# Reshaping a minibinder against a DUF1990 protein

A tryptophan on one of the target's helices presents its broad ring at the binding site, amid tyrosines and aliphatic side chains bordered by charged residues. The target is a DUF1990 domain-containing protein from Planctomycetia, and the binder is a three-helix minibinder of 63 residues.

Target: MDNWPDAKIRSTALWYIGKHAISTPEYRYTLVGDAHPEALARAALQPGELVIVSFFLAADGWFLLTTRRVLGAYAGREVAAATLDVRDTWFGDFKTGGRVGLGVMWLRLAGSDEAVLQYETWRASMAPIYYFRYWAIKYPVLDQLAAEPRAAADGGGV

Starting binder: NEEEEFERFYDVVKREISKRRIMSMRDAFRSFGYEEKYEGLSEEEYIRAVIREEFELYLKLKK

Predicted structure:
């Protein structure tokens, strides 16, 4: 589990997402820094857990990307995964011919599990894309850089 | 120094992206913000400029 307080995770992730998710008033289904009440009604947040990005289209088309987890539903399947268990993401054609639309993101999880969620394309797509990029930089990139100097120092020898 | 640290960061980011389902390095950093900011750069110049922006996040996270 990440050892940062949830508020610090949220503020830093939103700062990073904000560099990419421009023109937020144009988004139809996506909220940055806020939560759809309909998505919140379908999820049980843990104490202190905060929403960073949310999407709501329908009961079987929503997500909450939080300080700790990925929560959502798409096409009769539900997702509840720790954000640190997300090993890869793929968003396909997030620009959908230069206009707002709906797309499907694919998540590879720890243990060979997979999940699929719906998302809003075009400018709004930057919100979930860069939410996951924040975590990809924080883990494993940051951990590898911290470990490699020690590994190099320990690797000297006879 | 900071430039040596950047080059290590650059190498690690490229390695981690190669493990992912992404068709090209440029596609990994396609964003409306970056594409507007770095309009006109070659692919290599764009990728390096974008990863230097990502290095800014790294410096913030390691504190």
């Amino acid at each position: 589990m990440d050892n940062w307080p949830d508020a610090k995770i949220r503020s830093t992730a939103l700062w990073y997402i904000g560099k990419h998710a421009i023109s937020t008033p144009e988004y139809r289904y996506t909220l940055v820094g806020d939560a759809h009440p309909e998505a919140l009604a379908r999820a049980a947040l843990q104490p202190g857990e905060l929403v960073i990005v949310s999407f709501f289209l329908a009961a079987d088309g929503w997500f909450l990307l939080t300080t700790r987890r990925v929560l959502g539903a798409y096409a009769g399947r539900e997702v509840a995964a720790a954000t640190l268990d997300v090993r890869d993401t793929w968003f396909g054609d997030f620009k959908t011919g230069g206009r707002v639309g709906l797309g499907v993101m694919w998540l590879r999880l720890a243990g060979s599990d997979e999940a699929v969620l719906q998302y809003e394309t075009w400018r709004a797509s930057m919100a979930p894309i860069y939410y996951f990029r924040y975590w990809a930089i924080k883990y494993p990139v940051l951990d590898q850089l911290a470990a490699e100097p020690r590994a190099a120092a320990d690797g000297g020898g006879v | 120094n900071e430039e040596e640290e950047f080059e290590r960061f650059y190498d690690v980011v490229k390695r981690e992206i190669s493990k992912r389902r992404i068709m090209s390095m440029r596609d990994a950093f396609r964003s409306f913000g970056y594409e507007e900011k770095y309009e006109g750069l070659s692919e290599e110049e764009y990728i390096r400029a974008v990863i230097r922006e990502e290095f800014e996040l790294y410096l913030k996270l390691k504190k």

That tryptophan, W15, joins target Y16, Y134 and I137 around binder L57. Every structure and outcome here is predicted by computer, and none is measured. Each variant is compared with the reference, the best design up to that point, and its substitutions carry forward only if it becomes the new reference.

## Y34→L + K62→W

Y34→L + K62→W scores below the starting design. In the binder's loop, Y34 hydrogen-bonds to target H20, whereas leucine has no hydroxyl and rests against target I22. W62 finds no lasting partner, so the loop change is the likelier cause.

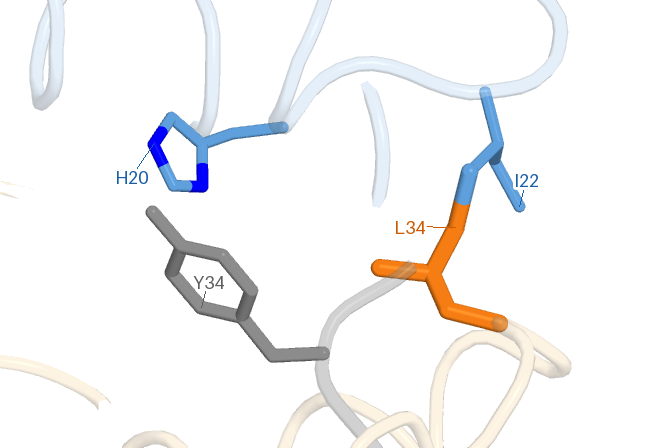
Y34→L near target H20 and I22, with the old binder overlaid on the new pose (old side chain gray, new orange, target residues blue). Only one of the repeated predictions is pictured each time, with dashes for its possible hydrogen bonds; some don't hold up in repeat predictions, and the text doesn't count them.

## S31→T + L57→Y

With S31→T + L57→Y, the modelled interface deteriorates. Binder position 31 loses its hydrogen bond to target H20. Y57 keeps leucine's neighbours and bonds to the backbone of target Y134, but binder L61 loses target Y134 and I137, suggesting that the ring crowds helix 3.

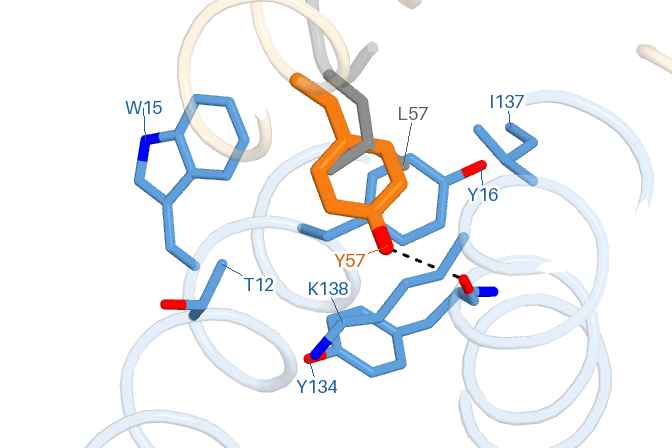
L57→Y among target W15, Y16, Y134 and I137.

## E36→Y + E54→M

E36→Y + E54→M leaves predicted binding about the same. The pose shifts, and binder position 54 trades a hydrogen bond to target Y16 for packing against target R133 and I137, perhaps an even exchange. Binder Y36 makes no consistent contact.

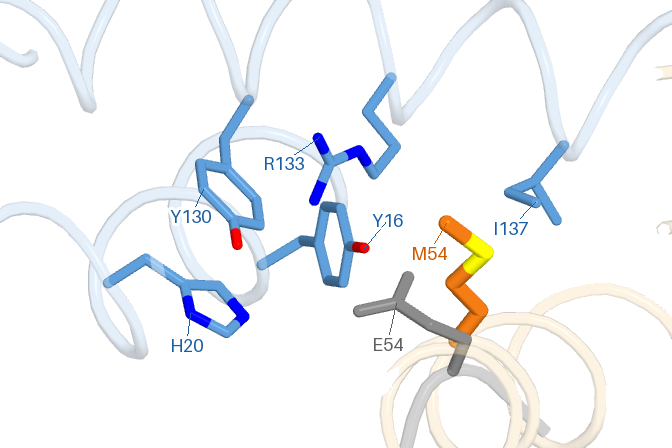
E54→M with target Y16, R133 and I137.

## R8→T + F32→V + Y34→F + K60→P

R8→T + F32→V + Y34→F + K60→P gives a far poorer predicted binder, which cannot be placed reliably. The original residues provide a salt bridge to target E148, aromatic packing around W122, a hydrogen bond to H20 and contact with W15. Proline may also disrupt helix 3, but the effects cannot be separated.

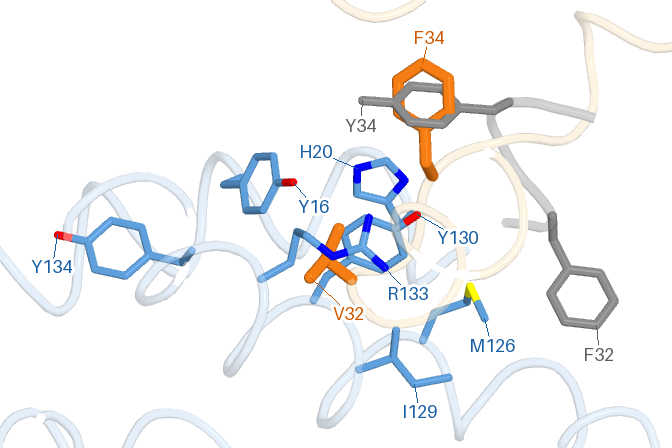
F32→V + Y34→F overlaid on the earlier pose, near target H20, M126 and Y130.

## L57→Y

Alone, L57→Y scores far below the reference. The binder's placement becomes uncertain, suggesting that a bulky, polar-tipped ring fits poorly where leucine meets target W15 and Y134. The contacts do not explain why the loss is smaller alongside S31→T.

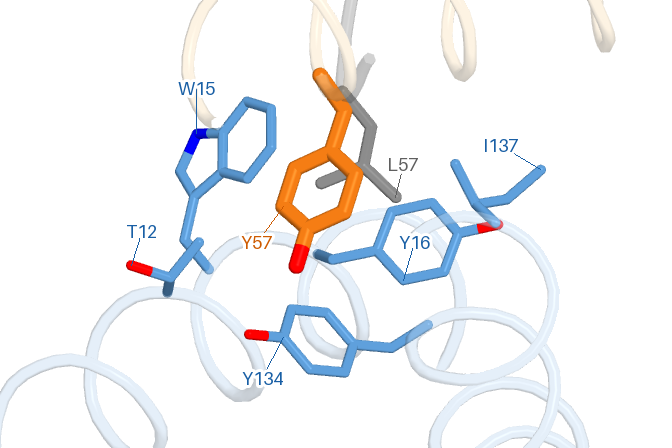
L57→Y overlaid on the earlier pose, among target W15, Y16, Y134 and I137.

## E54→D

E54→D is predicted to strengthen binding and becomes the reference. On helix 3, aspartate keeps the hydrogen bond to target Y16 while adding a salt bridge to target R133 and packing against I137. The pose shifts, and binder R21 gains a salt bridge to target D88. Holding the same charge one methylene closer to the backbone probably allows this new seating.

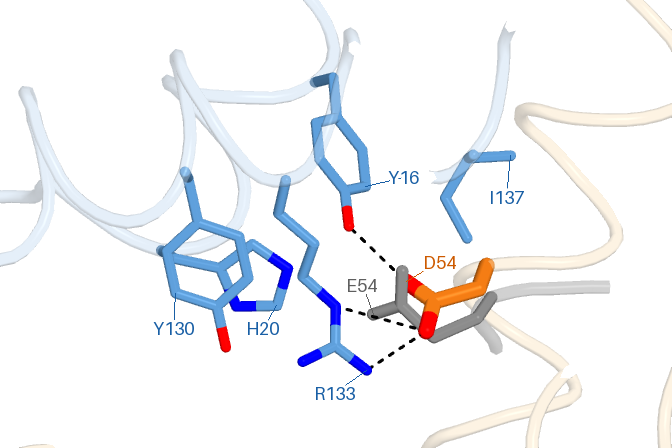
E54→D with target Y16, R133 and I137.

## F9→W + E16→Y + Y34→Q + E56→T

The modelled interface deteriorates with F9→W + E16→Y + Y34→Q + E56→T. Binder position 9 loses target L145, position 34 loses target R123, and neutral T56 cannot keep the salt bridge to target K19. Any of these may matter, although position 16 still hydrogen-bonds to target Q144.

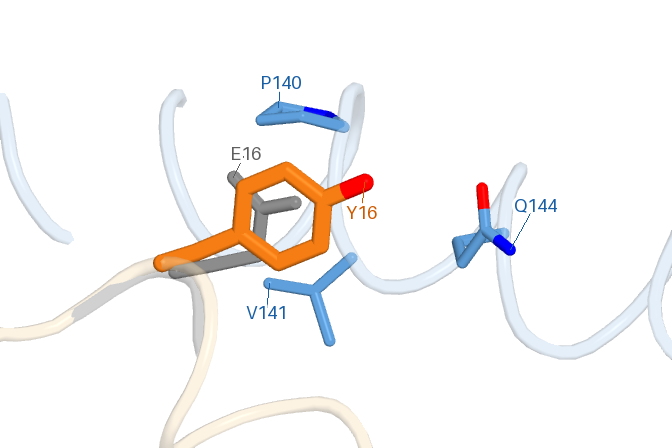
E16→Y beside target P140, V141 and Q144.

## R15→L + R21→V + Y34→W + L57→I

R15→L + R21→V + Y34→W + L57→I is predicted to weaken binding greatly. Replacing the arginines removes salt bridges to target E148 and D88, while branched I57 no longer reaches target Y134. Binder W34 lies against target H20, R123 and M126, apparently without compensating.

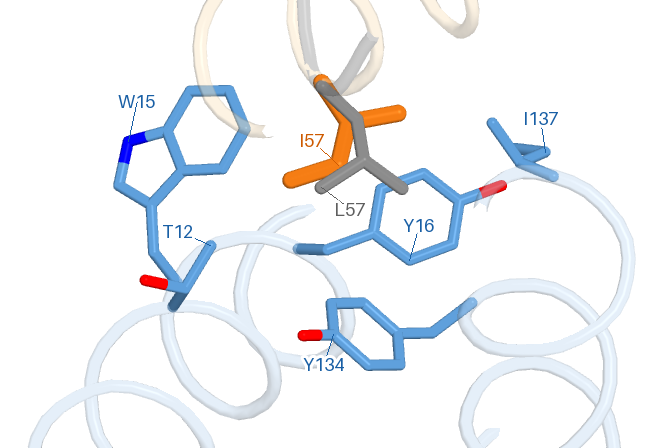
L57→I among target W15, Y16, Y134 and I137.

## R15→V + F29→T + F32→M + L61→I

R15→V + F29→T + F32→M + L61→I makes a poorer predicted binder. M32 preserves phenylalanine's contacts, so the cost probably lies elsewhere: binder V15 loses target Q144 and E148, T29 loses target M126, and I61 loses target Y134 and I137.

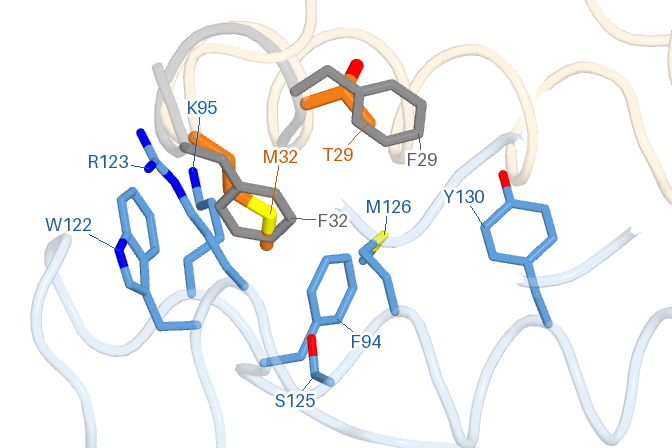
F29→T + F32→M near target F94, W122, R123 and M126.

## R21→N + L57→F

R21→N + L57→F scores far below the reference. Asparagine gives up the links to target D88 and T89. F57 keeps leucine's partners, but binder L61 again loses target Y134 and I137. This echo of tyrosine hints that ring size, even without a hydroxyl, disturbs the packing.

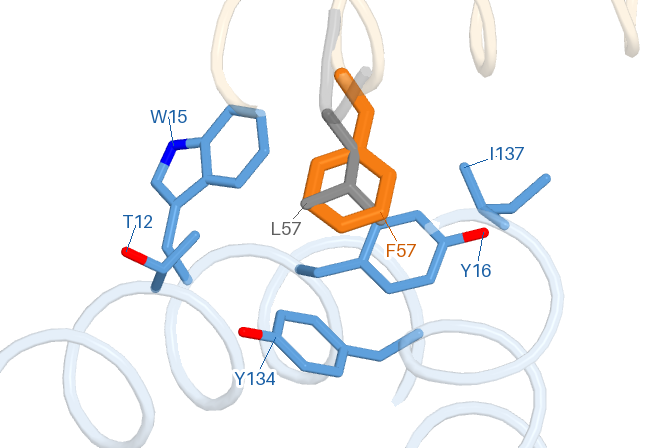
L57→F among target W15, Y16, Y134 and I137.

## V13→Q + I22→G + F32→K + E53→D

With V13→Q + I22→G + F32→K + E53→D, binding is predicted to weaken. In a shifted pose, binder K32 leaves the patch around target F94, W122 and M126 to pair with target D88. Polar Q13 on helix 1 only grazes target V141. The new ion pair seems insufficient to replace the nonpolar packing.

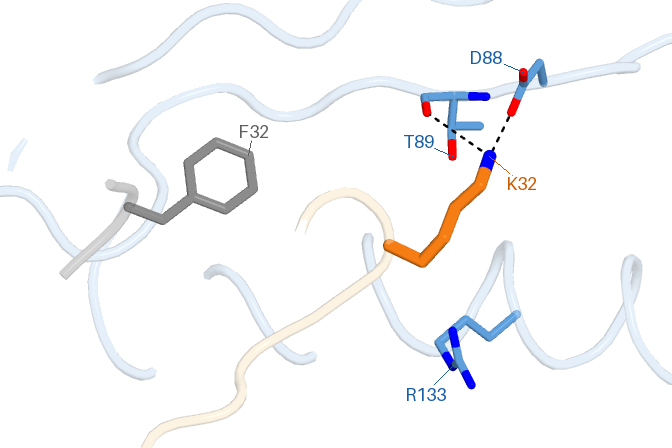
F32→K near target D88, T89 and R133, with the old binder overlaid on the new pose.

## R21→K

R21→K scores level with the reference and is not kept. Lysine retains the charge but only brushes target D88 and T89, suggesting that arginine's bonds there are not essential.

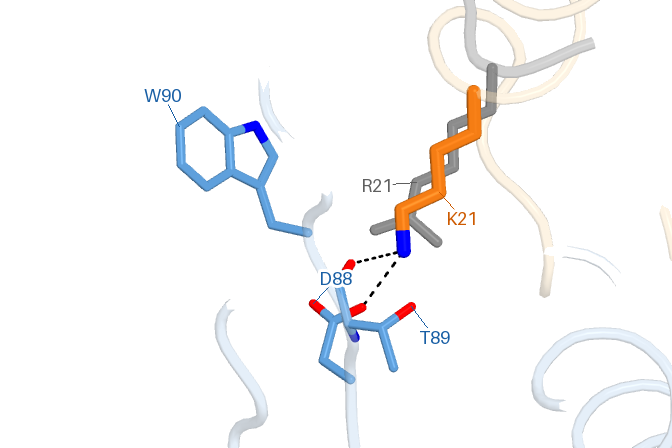
R21→K beside target D88, T89 and W90.

## M25→F + F32→M + G33→A + K62→I

Predicted binding holds steady with M25→F + F32→M + G33→A + K62→I. The pose shifts, and binder positions 25 and 32 let go of target F94 and M126. On helix 1, E5 gains a salt bridge to target R150 and R8 bonds to the backbone of target E148, possibly offsetting the loss.

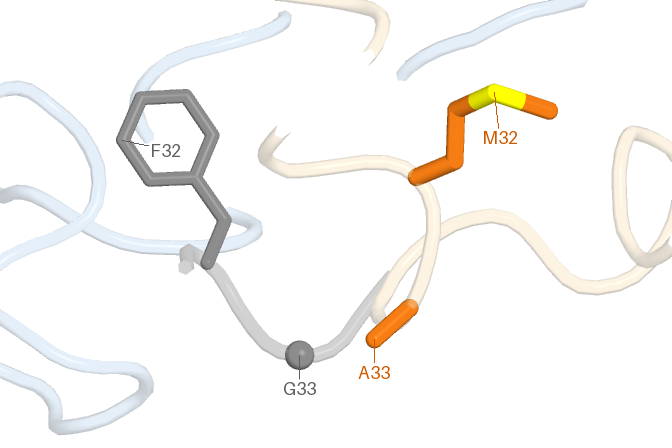
F32→M + G33→A, with the old binder overlaid on the new pose and no target residue close enough to draw.

## R15→K + E16→H + R21→K + M25→L

The modelled interface improves with R15→K + E16→H + R21→K + M25→L, and all four carry forward. Binder H16 keeps the hydrogen bond to target Q144 and adds packing against target P140, a plausible partner for a ring. K21 and L25 preserve their predecessors' contacts, while K15 loses the salt bridge to target E148. No single substitution can take the credit.

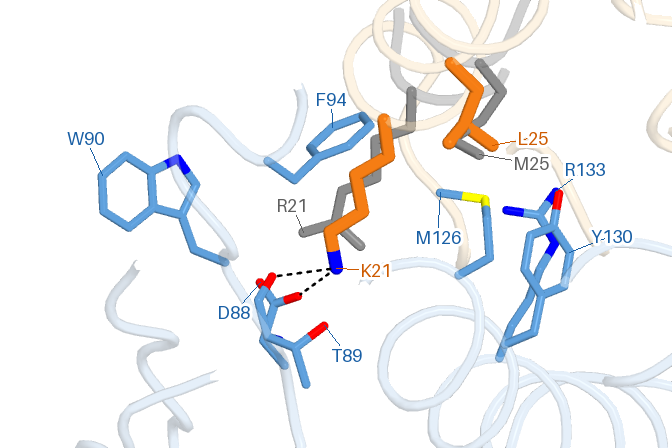
R21→K + M25→L with target D88, T89, F94, M126 and Y130.

## F9→L + D54→N + L57→I + L61→I

F9→L + D54→N + L57→I + L61→I yields a much poorer predicted binder. The smaller L9 loses target I137, V141 and L145. Neutral N54 still bonds to target Y16 but forfeits the salt bridge to target R133. Both isoleucines also lose target I137, so packing and charge probably suffer together.

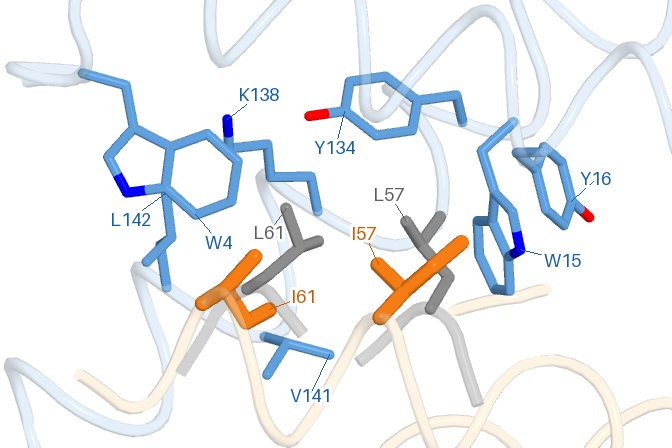
L57→I + L61→I among target W4, W15, Y134 and K138.

## E35→K + E39→K

E35→K + E39→K scores above the reference and replaces it. Previously unengaged, binder loop position 35 now hydrogen-bonds to target H20 and the backbone of target K19. K39 has no regular partner, though reversing both charges may suit some longer-range electrostatics. The new bonds are the more direct explanation, but neither lysine is tested alone.

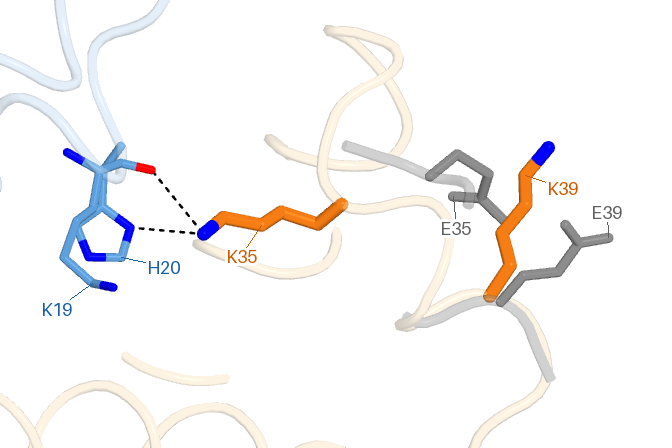
E35→K + E39→K with target K19 and H20, the old binder overlaid on the new pose.

## K15→R + D27→E + F32→N + K62→R

With K15→R + D27→E + F32→N + K62→R, the modelled interface deteriorates sharply. Binder R15 regains target E148, but E27 loses target K95, and small, polar N32 loses target K95, W122, R123 and M126. A loosened helix 2 is the likely cause.

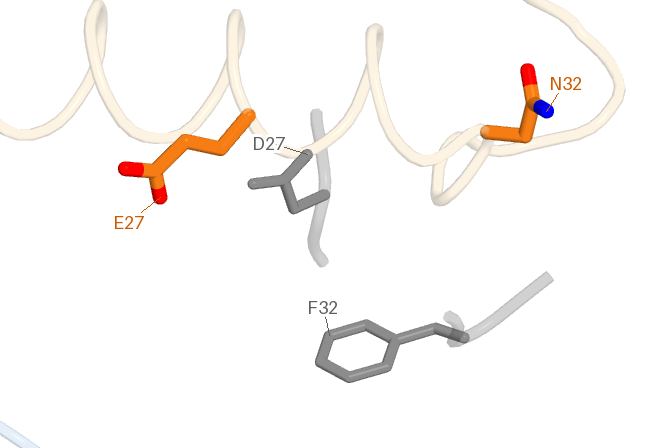
D27→E + F32→N, with the old binder overlaid on the new pose and no target residue within drawing range.

## What this target wants

The best design carries R15→K + E16→H + R21→K + M25→L + E35→K + E39→K + E54→D. It scores far above the start, with a confidently predicted interface.

Final binder: NEEEEFERFYDVVKKHISKRKIMSLRDAFRSFGYKEKYKGLSEEEYIRAVIREDFELYLKLKK

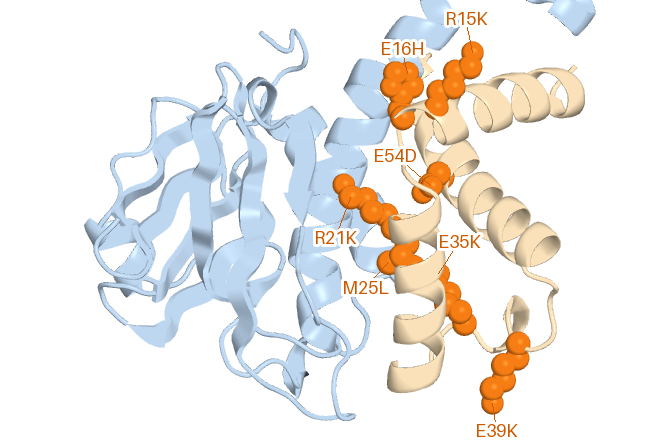
The final complex, with the target pale blue, the binder pale orange and side chains that differ from the start as orange spheres.

The predictions favor nonpolar packing from all three binder helices. F9, V12 and V13 cover target V141 and its neighbours, L25 and F32 meet the patch around target M126, and L57 and L61 fit against target Y134 and I137, with L57 also touching W15.

Around this packing, they favor a short acid at binder position 54 for target Y16 and R133, the only gain isolated to one substitution. Less directly, they support a positive charge at 21 for target D88, an acid at 56 for target K19, and hydrogen-bonding side chains at 16 and 35 for target Q144 and H20.

They disfavor tyrosine at binder position 57 most clearly. Phenylalanine at 57, isoleucine at 57 or 61, and small or polar residues at 32 also look best avoided, although each appears only alongside other substitutions.